# Redesigning a minibinder against an RNA binding protein

The starting design is a 92-residue minibinder that meets its target, an RNA binding protein, mainly through its second strand and third helix.

Target sequence: MDILGYVVQQRVVINLKSGTAVMGVVTAKKRTFCIVRDAEVVEPGAHPVRADGEVLIERADIDYIQLPERR

Starting design: SLKDLVDEVIEEVEEKEPKSKKELAEILAEVLKENGFNVTLNFFGDDGDEDFIIEVESEDLEDLSEEERKEILLAIHEAFHKARQILKKNQQ

Computed backbone of the complex, before any changes:
């Protein structure tokens, strides 16, 4: 089972291996990356920063995902 | 408090000395459950591939406000980040 298939079209927090977190809606999954819209980016020790447009996240960078609300 | 949650995760990680991301996720879930949350962990991948999804809800069946949910998500983010740094040091 592909982890991104579990969360497509849901609002999530994607925690990257770098320590950065991206909060938003996964709107698409591709072979090597996913697309997140309505995003906020959180660096360690910093306040969330809103990102306009789409954020592309490589699958290899994903550490784990938080699902903030069950749908 | 949520700050206490982060400290509790770190203390447990230092005591148990987890050796994998899966074990670390299980510690995080255990600490959250002890602090009054319902936690579901789902693991994805083969042979202990360390992708996982964590879901957190209040045990009291009370809906959390959007602000409270965000605070929990950020606390989990901080706790896991710090715990991963400890794990990296212990893998020497």
């Amino acid at each position: 089972m592909d982890i991104l298939g579990y969360v497509v079209q849901q609002r999530v927090v994607i925690n990257l291996k770098s320590g950065t977190a991206v909060m938003g809606v996964v709107t698409a999954k591709k072979r090597t990356f996913c697309i997140v819209r309505d995003a906020e980016v959180v660096e360690p020790g910093a306040h969330p920063v809103r990102a306009d447009g789409e954020v592309l996240i490589e699958r290899a960078d994903i550490d784990y995902i938080q699902l903030p609300e069950r749908r | 408090s949520l700050k206490d949650l982060v400290d509790e995760v770190i203390e447990e990680v230092e005591e148990k000395e987890p050796k994998s991301k899966k074990e670390l996720a299980e510690i995080l879930a255990e600490v959250l459950k002890e602090n009054g949350f319902n936690v579901t962990l789902n693991f994805f991948g083969d042979d202990g591939d360390e992708d996982f999804i964590i879901e957190v809800e209040s045990e009291d069946l009370e809906d959390l406000s959007e602000e409270e949910r965000k605070e929990i998500l950020l606390a989990i983010h901080e706790a896991f980040h710090k715990a991963r740094q400890i794990l990296k040091k212990n893998q020497q």

Binder residues Phe52 and Ile54 form backbone hydrogen bonds with target Ile65 and Leu67, pairing the two proteins strand to strand. The third helix lies across the target's sheet, while binder Phe44 and Ile53 rest against its N-terminal helix. Salt bridges link binder Lys21 and Arg84 to target Asp63, Lys70 to target Glu40, and Glu55 to target Arg70.

All structures and outcomes here are computed rather than measured, with each effect judged by comparing predicted interfaces. Every round starts from the best design so far, called the template.

## Round 1: I53V

I53V strengthens the modelled interaction. The smaller side chain, on the binder's second strand, keeps target Ile3, Tyr6 and Leu67 and adds Val7 and Ile65, while binder Asn42 gains a hydrogen bond to target Tyr6. Valine may let the strand settle closer to this hydrophobic patch. It joins the template.

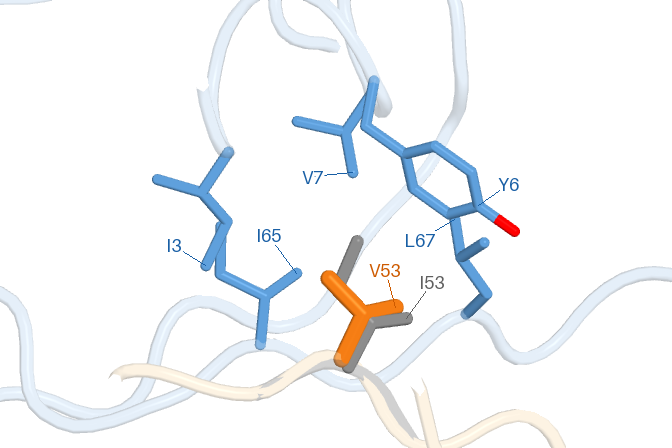
I53V beside target Ile3, Tyr6, Val7, Ile65 and Leu67, with the old side chain gray, the new one orange and the target's residues blue. Here and below, any dashes link polar atoms that lie close in one sampled model; the text follows the consensus of the predictions, so the two can differ.

## Round 2: D51P

With D51P, the modelled interaction gets stronger. In the loop before the second strand, aspartate only grazed target Ile3, Ile62 and Asp63, whereas proline sits against Ile3. Stiffening the loop and removing a negative charge near target Asp63 could both help. The proline stays.

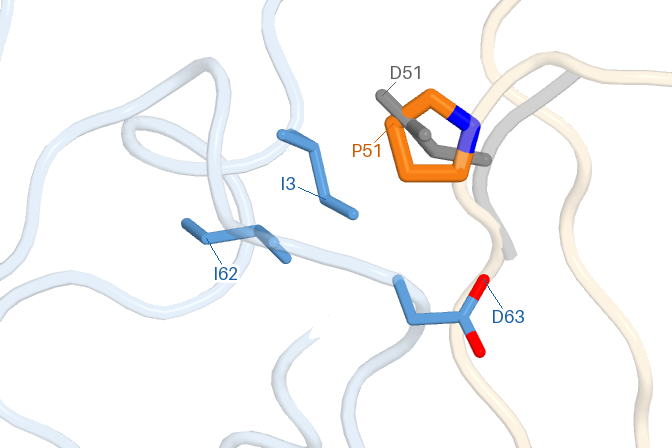
D51P with target Ile3, Ile62 and Asp63.

## Round 3: I54A

I54A makes the modelled interaction much weaker. Isoleucine covered target Tyr64 and Gln66 while its backbone paired with the target's strand. With alanine, no reliable bound arrangement emerges, suggesting that the pairing needs side-chain support. The template keeps Ile54.

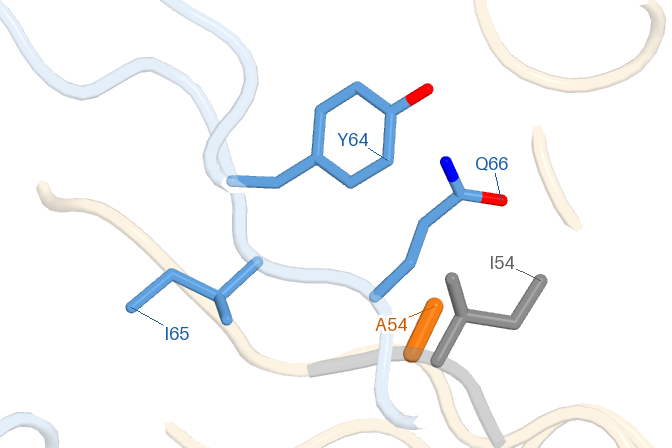
I54A with target Tyr64, Ile65 and Gln66.

## Round 4: I76V

The modelled interaction weakens sharply with I76V. Both side chains reach from the third helix to target Gln66. Elsewhere, binder His77 trades contact with target Pro44 for a hydrogen bond to Asn15, and binder Glu55 gains a salt bridge to target Arg70. These shifts do not readily explain the drop, and the change is discarded.

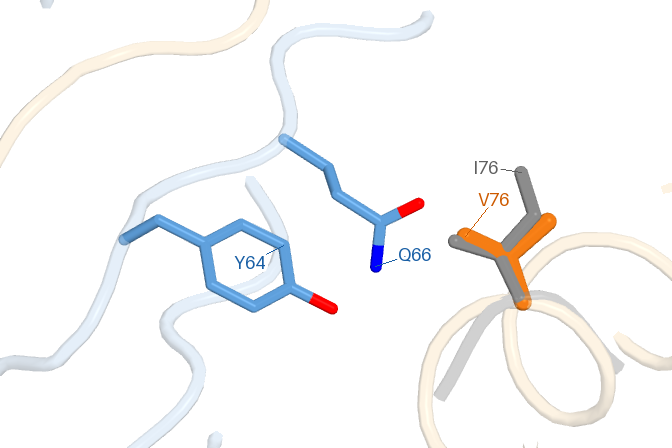
I76V with target Tyr64 and Gln66.

## Round 5: K21W

K21W leaves the modelled interaction far weaker. From the second helix, tryptophan still hydrogen-bonds to the backbone of target Asp63 and now lies against Asp63 and Tyr64, but it cannot form lysine's salt bridge. The charge seems to matter more than added surface, so Lys21 remains.

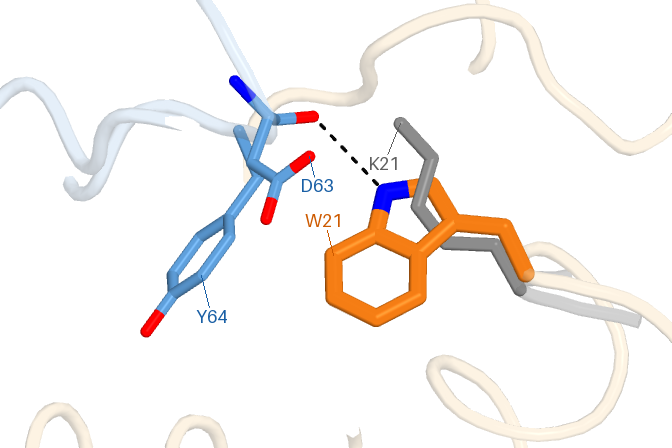
K21W with target Asp63 and Tyr64.

## Round 6: I76W

I76W also greatly weakens the modelled interaction, and the binder has no dependable placement. The large ring may not fit where isoleucine met target Gln66. Together with the valine result, this suggests a narrow size preference. Ile76 stays.

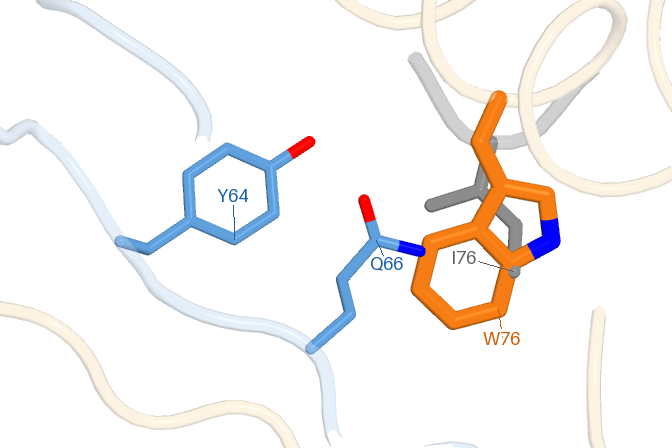
I76W with target Tyr64 and Gln66.

## Round 7: K21Y + E55Y + F80W

K21Y + E55Y + F80W gives a much weaker modelled interaction. The original residues engaged target Asp63, Leu67 and Tyr64, respectively, but the new complex is too uncertain to read contacts from. Lost charge and crowding are both plausible causes, and none of the changes is kept.

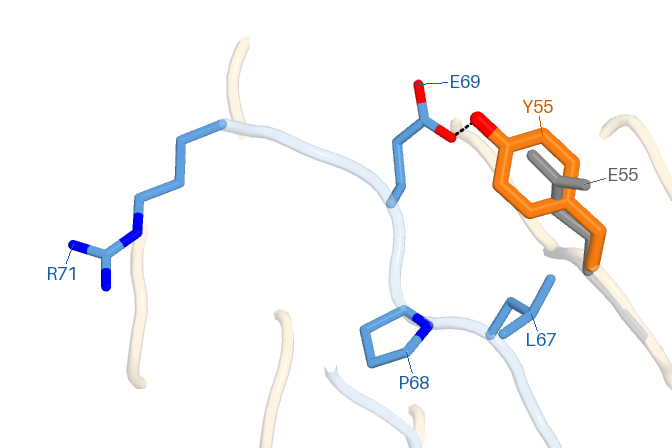
E55Y with target Leu67, Pro68, Glu69 and Arg71.

## Round 8: V56I

After V56I, the modelled interaction is stronger. Valine, on the second strand, only brushed target Leu67 and Pro68. Isoleucine forms a backbone hydrogen bond with Leu67, and binder Leu74 picks up target Met23. The larger side chain probably helps indirectly, by positioning the strand for longer pairing. Ile56 enters the template.

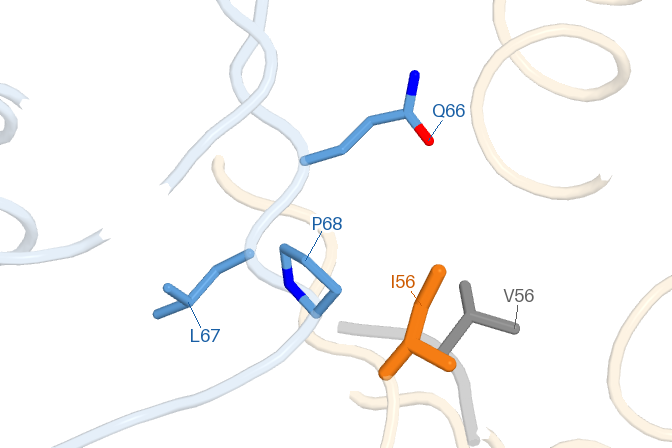
V56I with target Gln66, Leu67 and Pro68.

## Round 9: S58P

S58P leaves the modelled interaction about the same. This loop position gives up its contact with target Glu69, and binder Leu74 loses target Met23, so neither contact appears decisive here. The template retains serine.

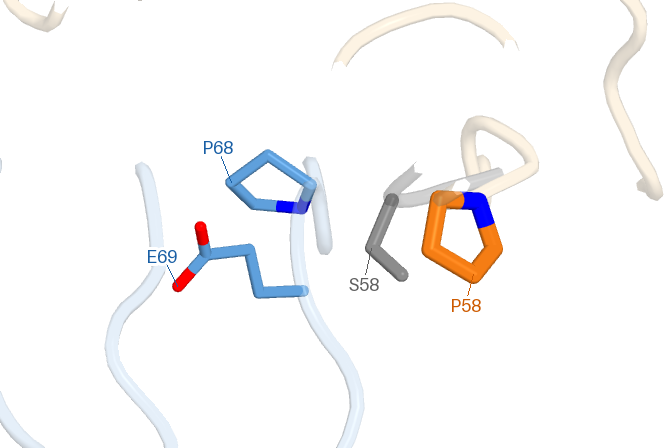
S58P with target Pro68 and Glu69.

## Round 10: L61W + L74F + F80M

The modelled interaction becomes far weaker with L61W + L74F + F80M. Trp61 still touches target Pro68, Met80 still touches target Tyr64, and Phe74 adds target Ala21. However, binder Lys21 and Asn42 lose hydrogen bonds to target Asp63 and Tyr6. The extra bulk may shift the binder, though no single change can be blamed. All are dropped.

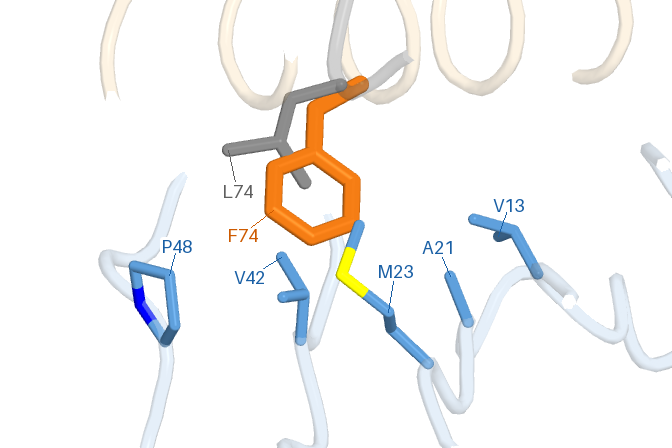
L74F with target Val13, Ala21, Met23, Val42 and Pro48.

## Round 11: K70F + L73N + F80V

K70F + L73N + F80V weakens the modelled interaction considerably. Along the third helix, Phe70 forfeits the salt bridge to target Glu40, polar Asn73 loses target Pro68, and Val80 stays against target Tyr64. Binder Ile56 also loses its backbone bond. Any of these losses could contribute, and the template is unchanged.

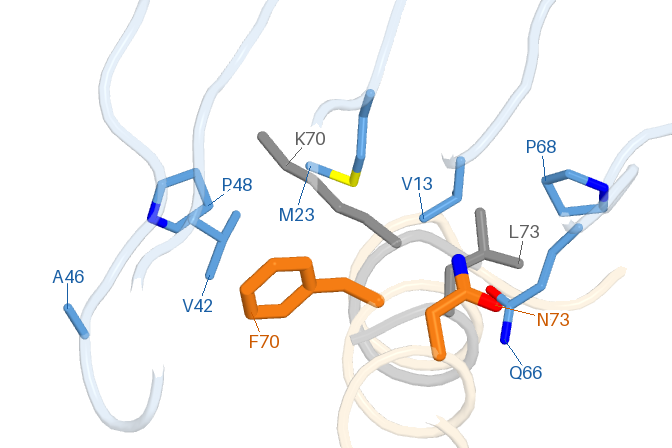
L73N and K70F with target Val13, Met23, Val42, Pro48, Gln66 and Pro68.

## Round 12: F52Y + F80T + R84F

F52Y + F80T + R84F produces a large drop in the modelled interaction. Tyr52 preserves phenylalanine's contacts, and Thr80 adds a hydrogen bond to target Tyr64. Phe84 lies against target Asp63 and Tyr64 but loses arginine's salt bridge. That echoes K21W, although the cause is not isolated. The set is rejected.

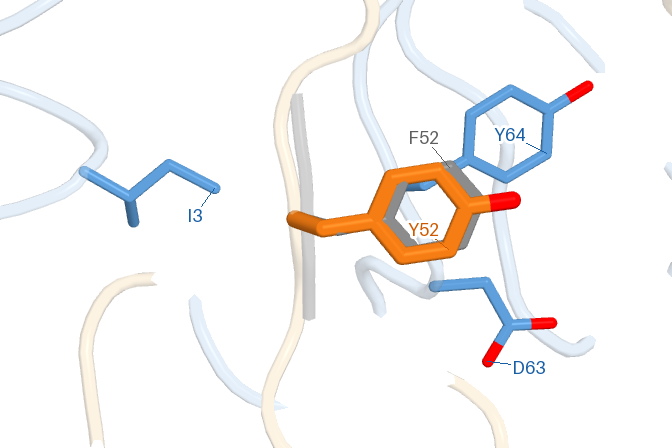
F52Y with target Ile3, Asp63 and Tyr64.

## Round 13: D4E + H77S + N90L

Together, D4E + H77S + N90L strengthen the modelled interaction. Binder positions 4 and 90 make no lasting target contact before or after. On the third helix, His77 bonded to the backbone of target Gly19 and touched Ala21, whereas Ser77 hydrogen-bonds to target Asn15 and Gln66. A small hydroxyl plausibly suits these two amides, but serine is not tested alone. All three carry forward.

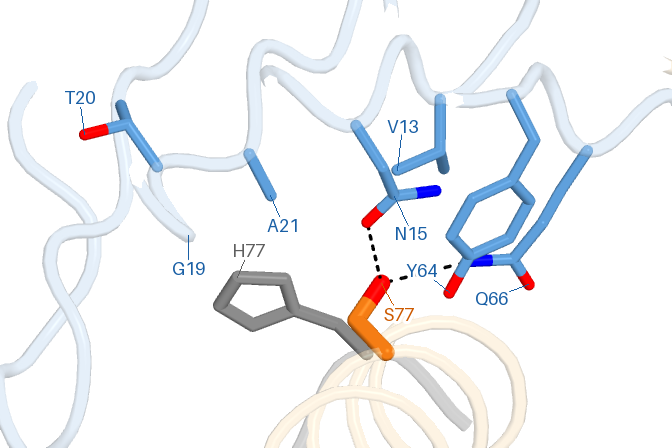
H77S with target Asn15, Gly19, Ala21 and Gln66.

## Round 14: R69K + F80Y + H81F

The modelled interaction gets stronger with R69K + F80Y + H81F, all on the third helix. Arg69 sat near the like-charged target Arg71, while Lys69 makes no persistent contact. Tyr80 keeps target Tyr64 and adds a hydrogen bond to Asp63. Phe81 extends histidine's contact with target Pro44 to Ser18 and Gly19. Each could help, and the template takes all three.

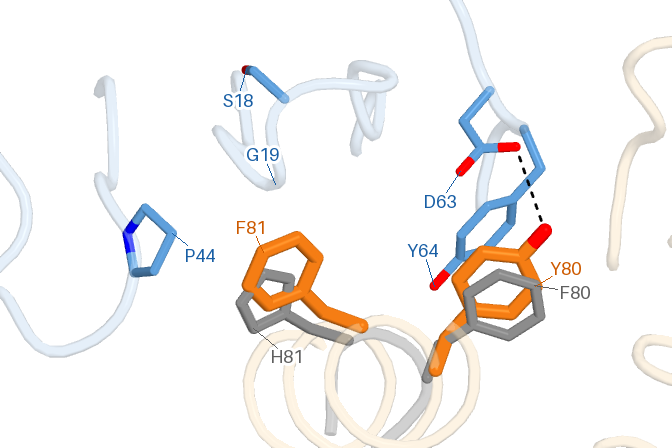
H81F and F80Y with target Ser18, Gly19, Pro44, Asp63 and Tyr64.

## Round 15: E12Q + E17K + Y80F

E12Q + E17K + Y80F makes the modelled interaction weaker. Binder positions 12 and 17 have no steady target contact in either form. Phe80 still meets target Tyr64 but lacks the hydroxyl that bonded to Asp63. That is the likeliest cause, though the altered charges may also matter. The changes are set aside.

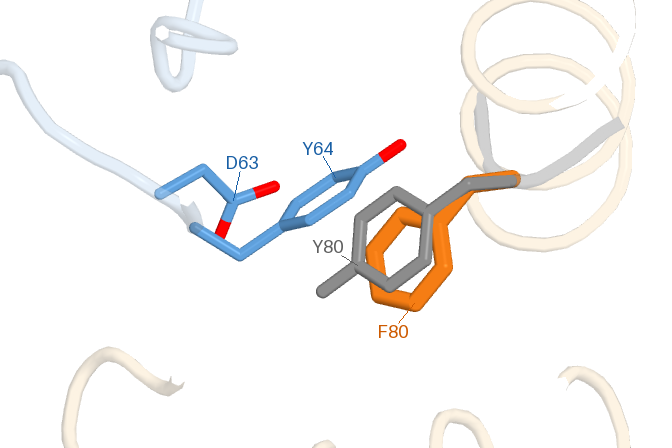
Y80F with target Asp63 and Tyr64.

## Round 16: F52W + I56N + K70I

With F52W + I56N + K70I, the modelled interaction is much weaker. The backbone bonds at binder positions 52 and 56 survive, but Trp52 loses target Tyr64 and Ile70 loses the salt bridge to target Glu40. Strand pairing alone appears insufficient, and the template stands.

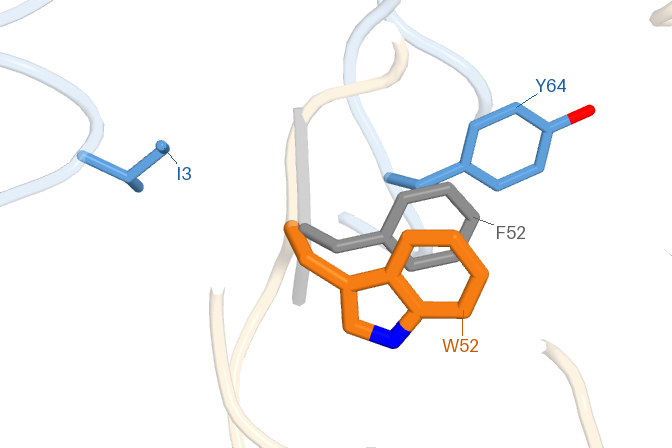
F52W with target Ile3 and Tyr64.

## Round 17: I54A + E57D + Y80F

I54A + E57D + Y80F sharply weakens the modelled interaction. Ala54 keeps its backbone bonds but loses target Tyr64 and Gln66. Asp57 gives up faint contacts with target Pro68 and Arg70, and Phe80 again loses target Asp63. Round 3 makes alanine the main suspect. Nothing carries forward.

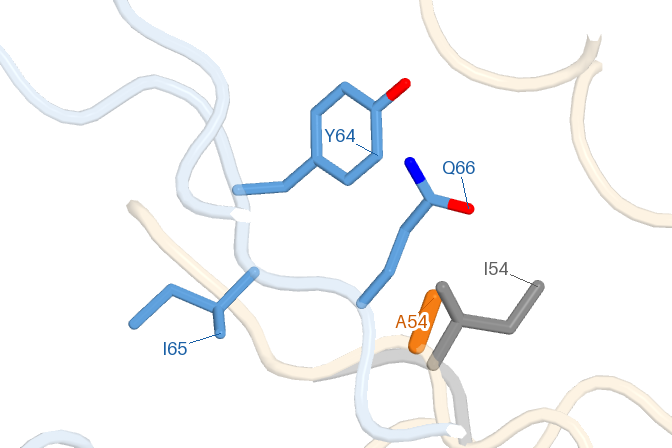
I54A with target Tyr64, Ile65 and Gln66.

## Round 18: I54A

On its own, I54A again makes the modelled interaction far weaker, enough to account for a large drop without the previous round's other changes. The backbone bonds persist, but contact with target Tyr64 and Gln66 disappears. Binder Asn42 and Phe44 also lose packing at the target's N-terminal end, suggesting that Ile54 helps seat the wider interface. Isoleucine stays.

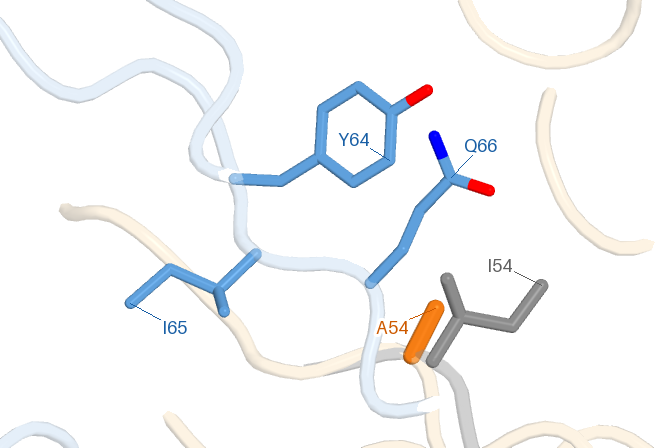
I54A alone, with target Tyr64, Ile65 and Gln66.

## Round 19: K70R

K70R weakens the modelled interaction markedly. Like lysine, arginine touches target Met23 and forms a salt bridge with Glu40, and binder Lys69 even gains one with target Glu69. The contacts do not explain this result. The template keeps Lys70.

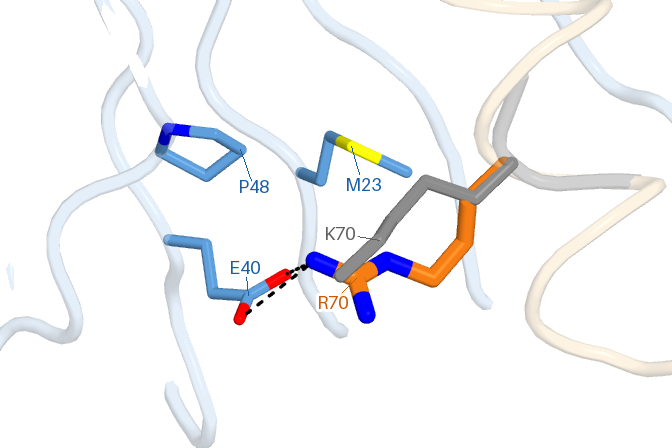
K70R with target Met23, Glu40 and Pro48.

## The final design

The best design comes from round 14 and carries D4E + D51P + I53V + V56I + R69K + H77S + F80Y + H81F + N90L. Its modelled interaction is far stronger than the starting design's, and its interface is predicted with confidence.

Final design: SLKELVDEVIEEVEEKEPKSKKELAEILAEVLKENGFNVTLNFFGDDGDEPFVIEIESEDLEDLSEEEKKEILLAISEAYFKARQILKKLQQ

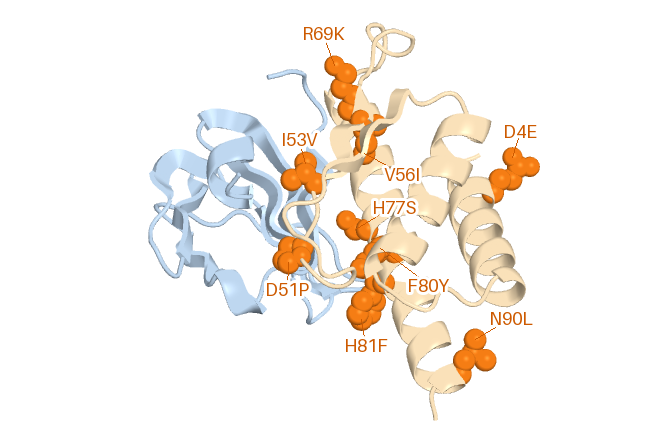
The whole final complex, with the target pale blue, the binder pale orange and side chains that differ from the start as orange spheres.

## What this target wants from a binder

The predictions favor a strand paired with target Ile65 and Leu67 and supported by branched hydrophobic side chains: binder Val53 toward the target's N-terminal helix, Ile54 over target Tyr64 and Gln66, and Ile56 extending the pairing. Binder Pro51 suits the preceding loop, and Phe44 and Phe52 supply aromatic packing on target Tyr6 and Tyr64, respectively.

On the third helix, they favor Ile76 against target Gln66 and Lys70 beside target Glu40, with Leu73 and Leu74 covering the hydrophobic sheet. Around target Asp63, the preferred design offers positive charges from Lys21 and Arg84 and a hydroxyl from Tyr80. Binder Ser77 suits the target's Asn15 and Gln66 amides and Phe81 covers target Pro44, though these two and Tyr80 are supported only by combined changes.

The predictions argue against shrinking binder Ile54, resizing Ile76 or trading salt bridges for hydrophobic bulk. Even a conservative swap deserves caution, since arginine at binder position 70 keeps lysine's contacts yet gives a much weaker modelled interaction.